# Mutating a minibinder against erythromycin esterase

The target was erythromycin esterase from Nocardiaceae.

Target sequence: MARPAPDRIARLLAIRAEMMADNLLAITARERHRGPTLVFAHNVHLQHTRPTGSDENWCSAGALVAAALGDRYLFLAADAAPHSAPGTLHHLLAQATTRRALFPAPALRAALRHTLEPTEPLVRGHIPLTLADLPGVDAVVFIADTDGKQHRYW

Starting binder: MLIFQLSRDLSLDELLDAIERLVRRARRQGRPAFSGVALDTDGRRFDVIDFDDPDSPVPSARRS

The two are predicted to dock like this:
Amino acid sequence: MARPAPDRIARLLAIRAEMMADNLLAITARERHRGPTLVFAHNVHLQHTRPTGSDENWCSAGALVAAALGDRYLFLAADAAPHSAPGTLHHLLAQATTRRALFPAPALRAALRHTLEPTEPLVRGHIPLTLADLPGVDAVVFIADTDGKQHRYW
Amino acid sequence: MLIFQLSRDLSLDELLDAIERLVRRARRQGRPAFSGVALDTDGRRFDVIDFDDPDSPVPSARRS
Repeated sequence: MARPAPDRIARLLAIRAEMMADNLLAITARERHRGPTLVFAHNVHLQHTRPTGSDENWCSAGALVAAALGDRYLFLAADAAPHSAPGTLHHLLAQATTRRALFPAPALRAALRHTLEPTEPLVRGHIPLTLADLPGVDAVVFIADTDGKQHRYW
Repeated sequence: MLIFQLSRDLSLDELLDAIERLVRRARRQGRPAFSGVALDTDGRRFDVIDFDDPDSPVPSARRS
């Protein structure tokens, strides 16, 4: 009998997510008196909900942390790909800015209720956000100028 | 995964500047270009995020 790969992979991902969540909660508890904690990691680790297209048993560290922290957890999903094809979410976001912009997720969901084409990944490992992902996101931070030519930091 | 402590006085512009720098750094390194940001806000919400405005179209989220 072949290995039960789907069940094993799901179990390993759940253990990884639990370890990440435990670490983040410990850090935030230890450092809370100094100010808020910023975590920069791949969106799929920090979303409140399972990403579109992921394994049905997948659980993110973000979902676990959000369950523990409630309103203290704010997830801003960063994304880019300003040259995406017309009809994609990222093409529409690029119409709003030449540098960067913040889009509250409820506003995006209300304004963009139609089907959009999938955005092509910008690089290997990029999982572009979709409208279906937005229930797990508080806001999208779209970075249109990833070259850094028109920003105040070097 | 990168983890930073922020000032309690951090403005939205300063937060967006930090995210912008991190995304550009990831892009230069050839990593997945896009990483989310999560905060323990201690119940604070940023003044420029209007989650409840139904008349706020995507382009009107012009605050940076």

All structures and binding effects described here were predicted by computation, and nothing was measured.

## I3->W + P59->I

I3, on the binder's first strand, rested against target L24 and I27, while binder loop residue P59 only grazed target A96. The variant scored below the starting binder, which remained the working design.

W3 reached target I27, T37 and V39 but left L24, and I59 found no lasting contact. The binder also shifted, perhaps to accommodate the bulky tryptophan.

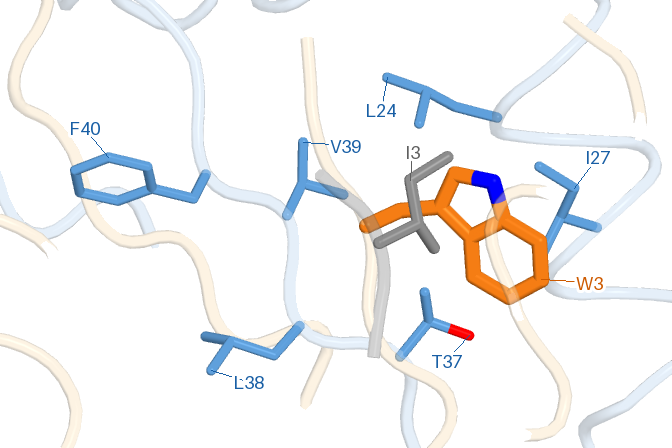
I3->W near target L24, I27, T37 and V39, with the old side chain gray, the new one orange and target residues blue. Only one of the repeated predictions is pictured each time, with dashes for its possible hydrogen bonds; the discussion ignores those that don't recur across predictions.

## I3->Q + D17->W

Binder I3 touched target L24 and I27, and D17, on the binder's helix, formed salt bridges with target R99 and R100. Replacing both was predicted to be strongly deleterious, and the pair was dropped.

No reliable bound structure emerged. A polar group among greasy side chains and the loss of a complementary charge were both plausible causes.

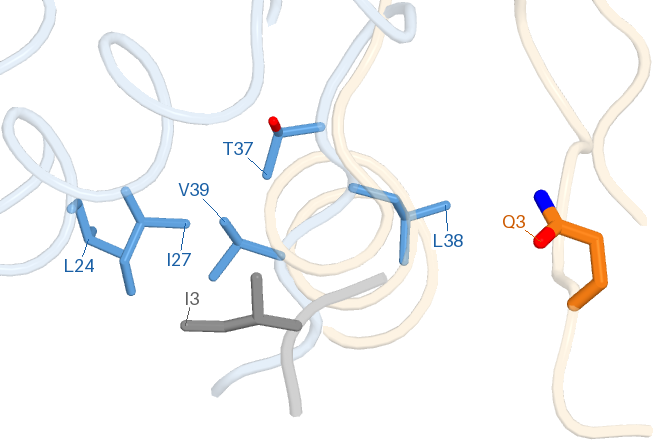
I3->Q laid onto the earlier design's pose, near target L24 and I27.

## S35->Y + D40->L

On the binder's second strand, S35 lay against target F40 and A41. Binder D40 touched target T28 and L69 and paired with R72. With these mutations the modelled interaction got stronger, and the variant became the working design.

Y35 contacted target F40 and H42 and made a backbone hydrogen bond to A78. L40 kept the backbone bond to target T37 and added L24, V65 and Y73 as neighbors. This largely nonpolar pocket probably suited leucine better than aspartate, though either mutation could have driven the gain.

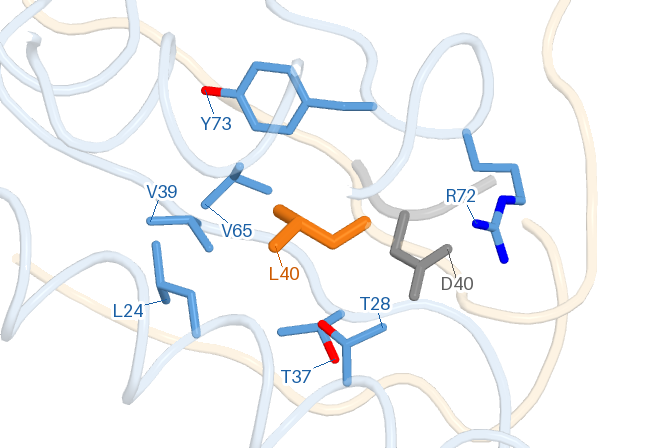
D40->L among target L24, T28, V65, R72 and Y73.

## F34->S + A38->G

Binder loop residue F34 leaned on target H42, and second-strand A38 touched target L46 and Y73. The variant outperformed the working design in silico and replaced it.

S34 retained a backbone bond to target N43 and added a hydrogen bond to the backbone of I127, suggesting a good site for a small polar residue. G38 kept only its backbone bond to target V39. Their separate contributions were unresolved.

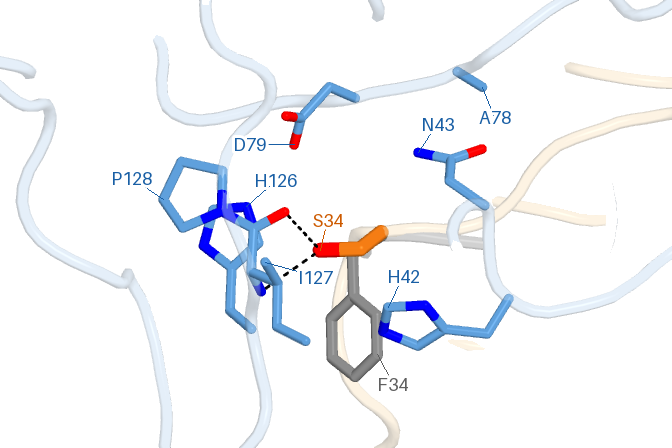
F34->S beside target H42, N43, H126 and I127.

## R8->K + L22->F

Binder loop residue R8 skimmed target R34 and P36, while helix residue L22 met target F40. This pair was inferior by the score and was discarded.

Both new residues kept the same partners, but target F40 lost binder L2 and V23 and gained F4 and V37. The extra ring may have disturbed the packing around it.

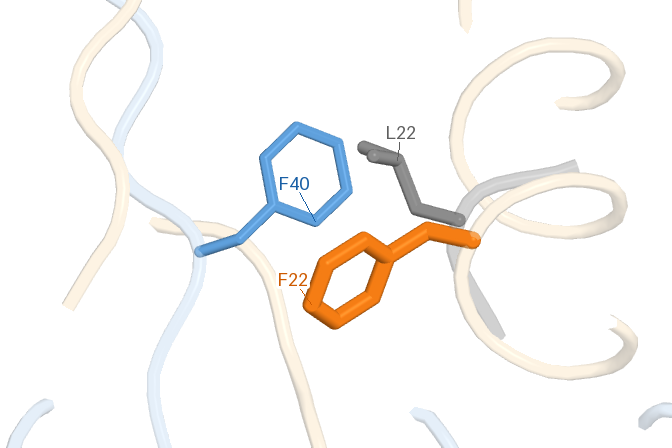
L22->F next to target F40.

## V23->F + S60->T

V23, on the binder's helix, contacted target F40 and I143, whereas S60 in the binder's tail had no regular partner. The change was predicted to be beneficial, and both mutations joined the working design.

F23 spread across target A78, D79, A80 and I143, and binder R24 gained a salt bridge to target D145. Since T60 stayed unengaged, the ring's broader coverage was the likelier cause.

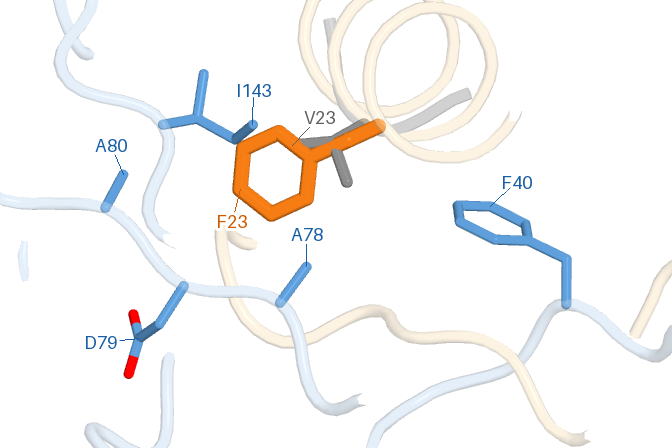
V23->F with target F40, A78, D79, A80 and I143.

## R24->H + S34->M

Binder helix residue R24 paired with target D145. Binder S34 sat against target H42 and H126 and hydrogen-bonded to N43 and I127. The modelled interaction got weaker, so neither mutation was kept.

H24 traded the salt bridge for a bond to the backbone of target D145 and contact with G148. M34 touched target D79 and H126 but lost the I127 bond. Either polar loss might have mattered.

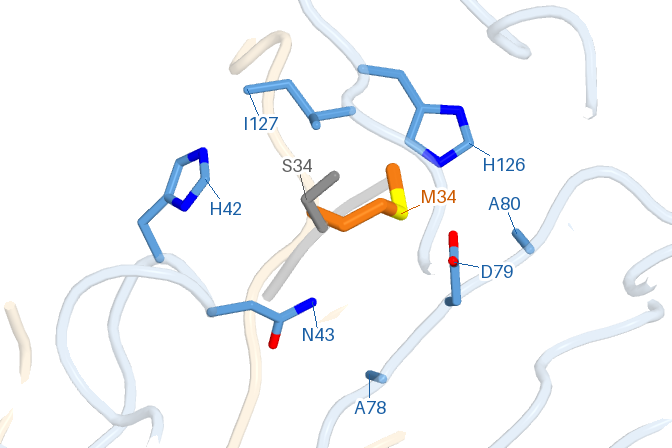
S34->M near target N43, D79, H126 and I127.

## R27->I + S34->D

Binder helix residue R27 lay against target W154, and binder S34 bonded to target N43 and I127. Mutating them was predicted to be neutral, leaving the working design unchanged.

I27 contacted target G148 and K149 instead. D34 preserved serine's hydrogen bonds and added one to target H42, so aspartate seemed a workable substitute.

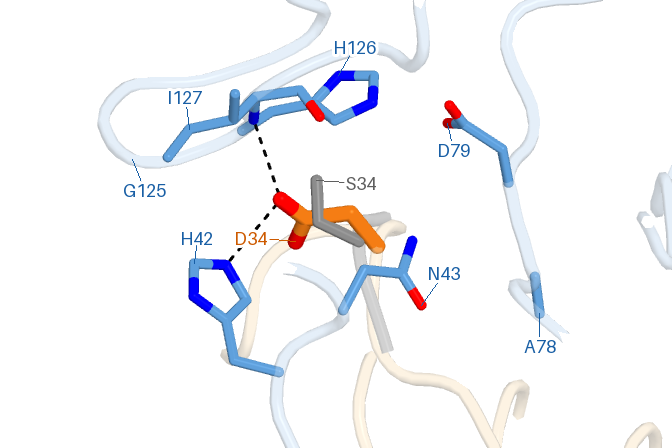
S34->D beside target H42, N43, H126 and I127.

## T41->S + P59->V

In the binder's loops, T41 touched target R72 and shared a backbone bond with it, while P59 had no stable contact. The variant scored level with the working design and was not adopted.

S41 maintained the backbone bond, and V59 remained free. The link to target R72 apparently did not need threonine's methyl group.

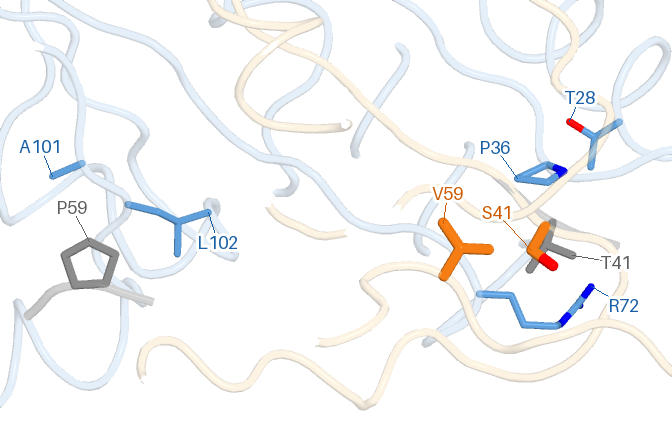
T41->S + P59->V with target T28, P36, R72, A101 and L102.

## I3->L + S34->D

Binder I3 nestled against target L24 and I27, and binder S34 linked target N43 and I127. This combination underperformed in silico and was set aside.

L3 touched target L24 and V39 but lost I27, while D34 again kept serine's hydrogen bonds. Because aspartate had been tolerated alongside R27->I, suspicion fell on leucine, whose different branching may have fitted less well.

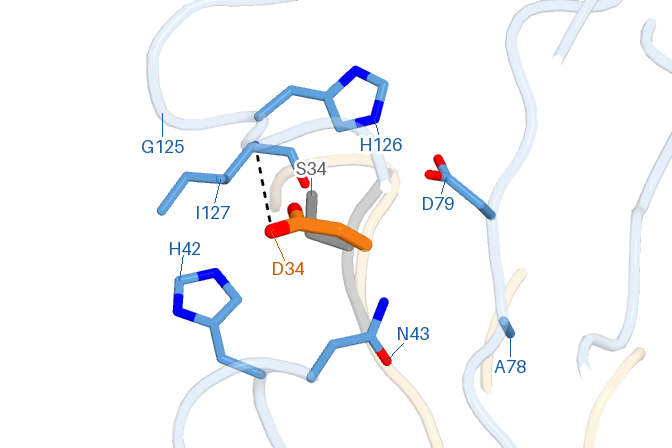
S34->D near target H42, N43, G125, H126 and I127.

## R24->S + I49->P

Binder R24 held its salt bridge to target D145, and loop residue I49 just brushed target L74. The working design was superior by the score and stayed in place.

Neither S24 nor P49 made a persistent contact. Serine may have been too short to reach the target from the helix, or proline may have constrained the loop unfavorably.

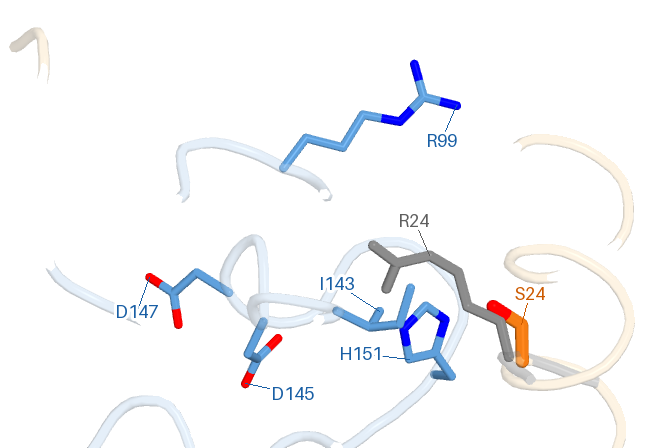
R24->S with target R99, I143 and D145.

## L2->Q + G38->A

On the binder's strands, L2 met target F40 through both side chain and backbone, while G38 bonded to the backbone of target V39. The modelled interaction was essentially unchanged, and the pair was not retained.

Q2 kept only its backbone bond, while A38 regained target L46 and Y73. These effects might have cancelled, or both might have been small, which would point to F34->S in the earlier gain.

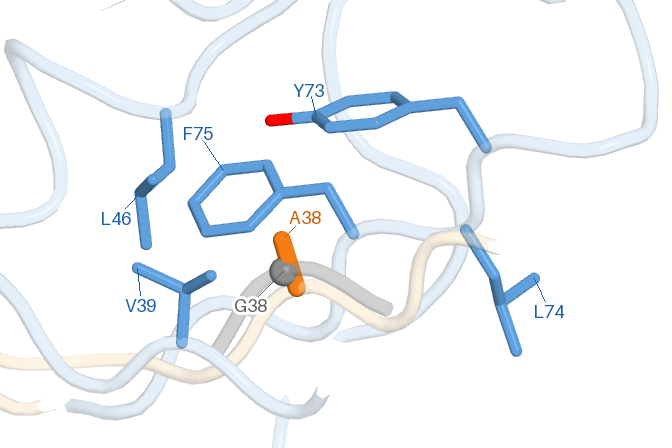
G38->A near target V39, L46 and Y73.

## F46->L + F51->M

Binder loop residue F46 covered target P36, R72, Y73 and L74, and binder F51 touched target L76, L102, P104 and A139. In silico, the variant roughly matched the working design, which was kept.

L46 held only target L74, and M51 had no consistent partner. The lost contacts did not explain the even result, although binder L40 and V58 gained target T37 and F103, respectively.

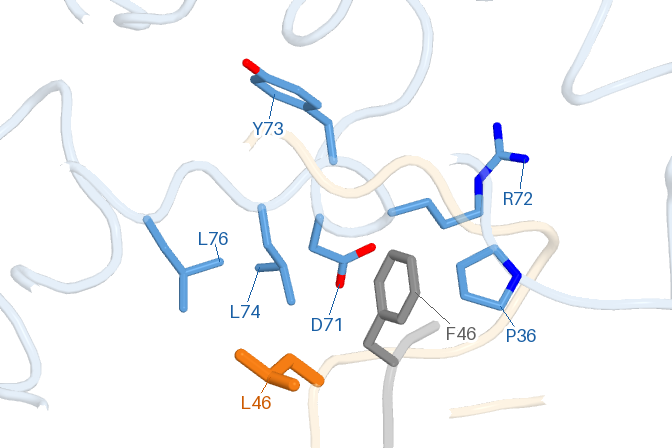
F46->L beside target P36, R72, Y73 and L74.

## F4->M + Y35->K

On the binder's strands, F4 touched and backbone-bonded to target L38, and Y35 lay along target F40, A41 and H42. The pair was predicted to be deleterious and was left behind.

M4 and K35 kept those partners, and K35 added a backbone bond to target A78, but binder L2 lost its packing against target F40. Flexible chains may have filled the space less well than rings.

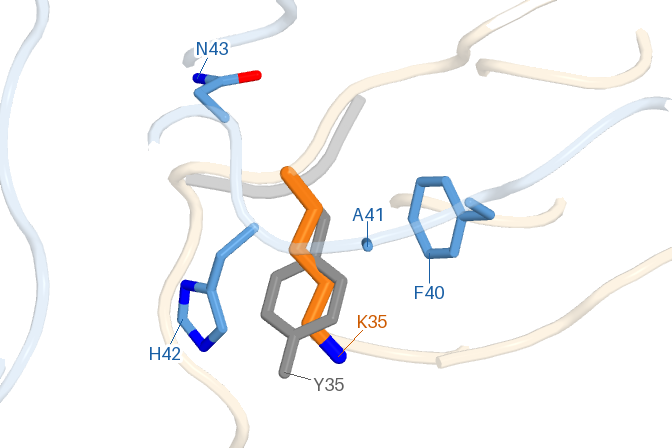
Y35->K along target F40, A41 and H42.

## F4->V + Y35->Q

The same binder residues changed again: F4 beside target L38, and Y35 beside target F40, A41 and H42. The result scored below the working design, which carried on.

V4 still met target L38. Q35 bonded to the backbone of target A78 but nestled only against F40, and binder L2 again lost its packing there. At least one of the two rings appeared useful.

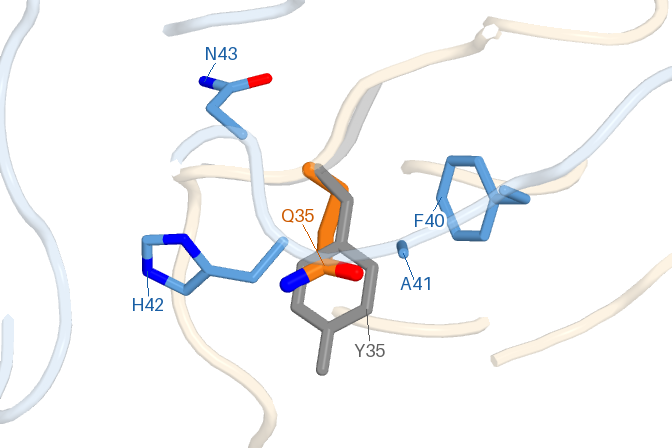
Y35->Q along target F40, A41 and H42.

## M1->L + S34->A

At the binder's tip, M1 contacted target M20, V39 and A41, while binder S34 engaged target H42, N43, H126 and I127. The mutations weakened the modelled interaction and were not carried forward.

L1 lost target A41, and A34 kept only its backbone bonds to target N43. As with methionine at position 34, the missing bond to target I127 was a plausible cost, though M1->L may have contributed.

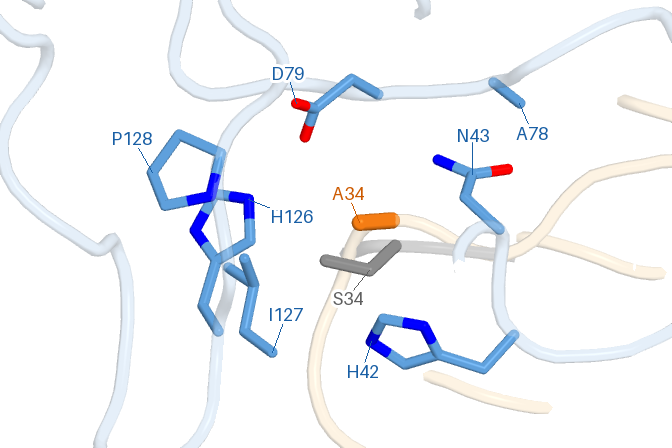
S34->A near target H42, N43, H126 and I127.

## L16->Y + A61->T

Binder helix residue L16 sat among target R100, L102 and V141, and tail residue A61 had no fixed partner. The variant scored far below the working design and was rejected.

Y16 kept its neighbors, adding target A101 and a hydrogen bond to the backbone of L102, and T61 reached target H114. These gains did not explain the drop. Tyrosine may have nudged the helix, since binder I19 lost target L76 and binder F23 lost target A80.

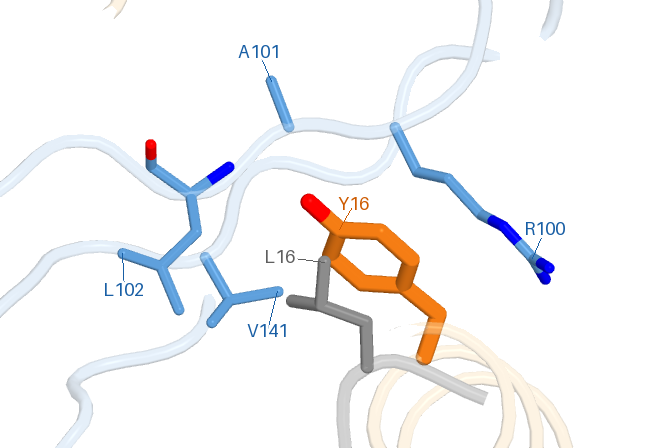
L16->Y among target R100, A101, L102 and V141.

## The final design

The best design combined V23->F + F34->S + S35->Y + A38->G + D40->L + S60->T. It scored far above the starting binder, and its interface was predicted with confidence.

Final binder: MLIFQLSRDLSLDELLDAIERLFRRARRQGRPASYGVGLLTDGRRFDVIDFDDPDSPVPTARRS

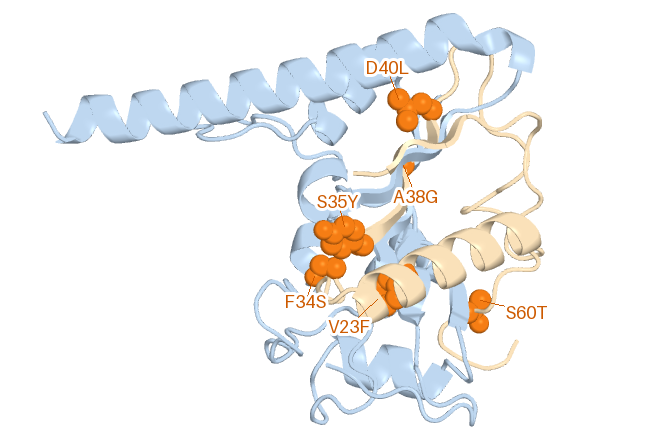
The final complex, with the target pale blue, the binder pale orange and side chains that differ from the start as orange spheres.

## What this target wants from a binder

The predictions favored two binder strands hydrogen-bonded to the target's backbone, through positions 2 and 4 and positions 36 to 40. Along those strands, they favored isoleucine at 3 against target L24 and I27, rings at 4 and 35, and leucine at 40 in the pocket around target V65 and Y73. In the adjoining loop, position 34 appeared to suit a small polar side chain able to bond to the backbone of target I127.

On the binder's helix, the favored pattern was leucine at 16, phenylalanine at 23 across target A78 to A80, and acidic residues at 17 and 20 facing target R99 and R100. Arginine at 24 seemed worth keeping, although its salt bridge also disappeared in variants predicted to be neutral. Binder positions 38, 41, 46 and 51 looked more forgiving.

Because the mutations came in pairs, these individual preferences remained inferences. Within that limit, the predictions argued against replacing binder I3, putting aromatic rings at 16 or 22, removing the rings at 4 and 35 together, or placing a nonpolar side chain at 34.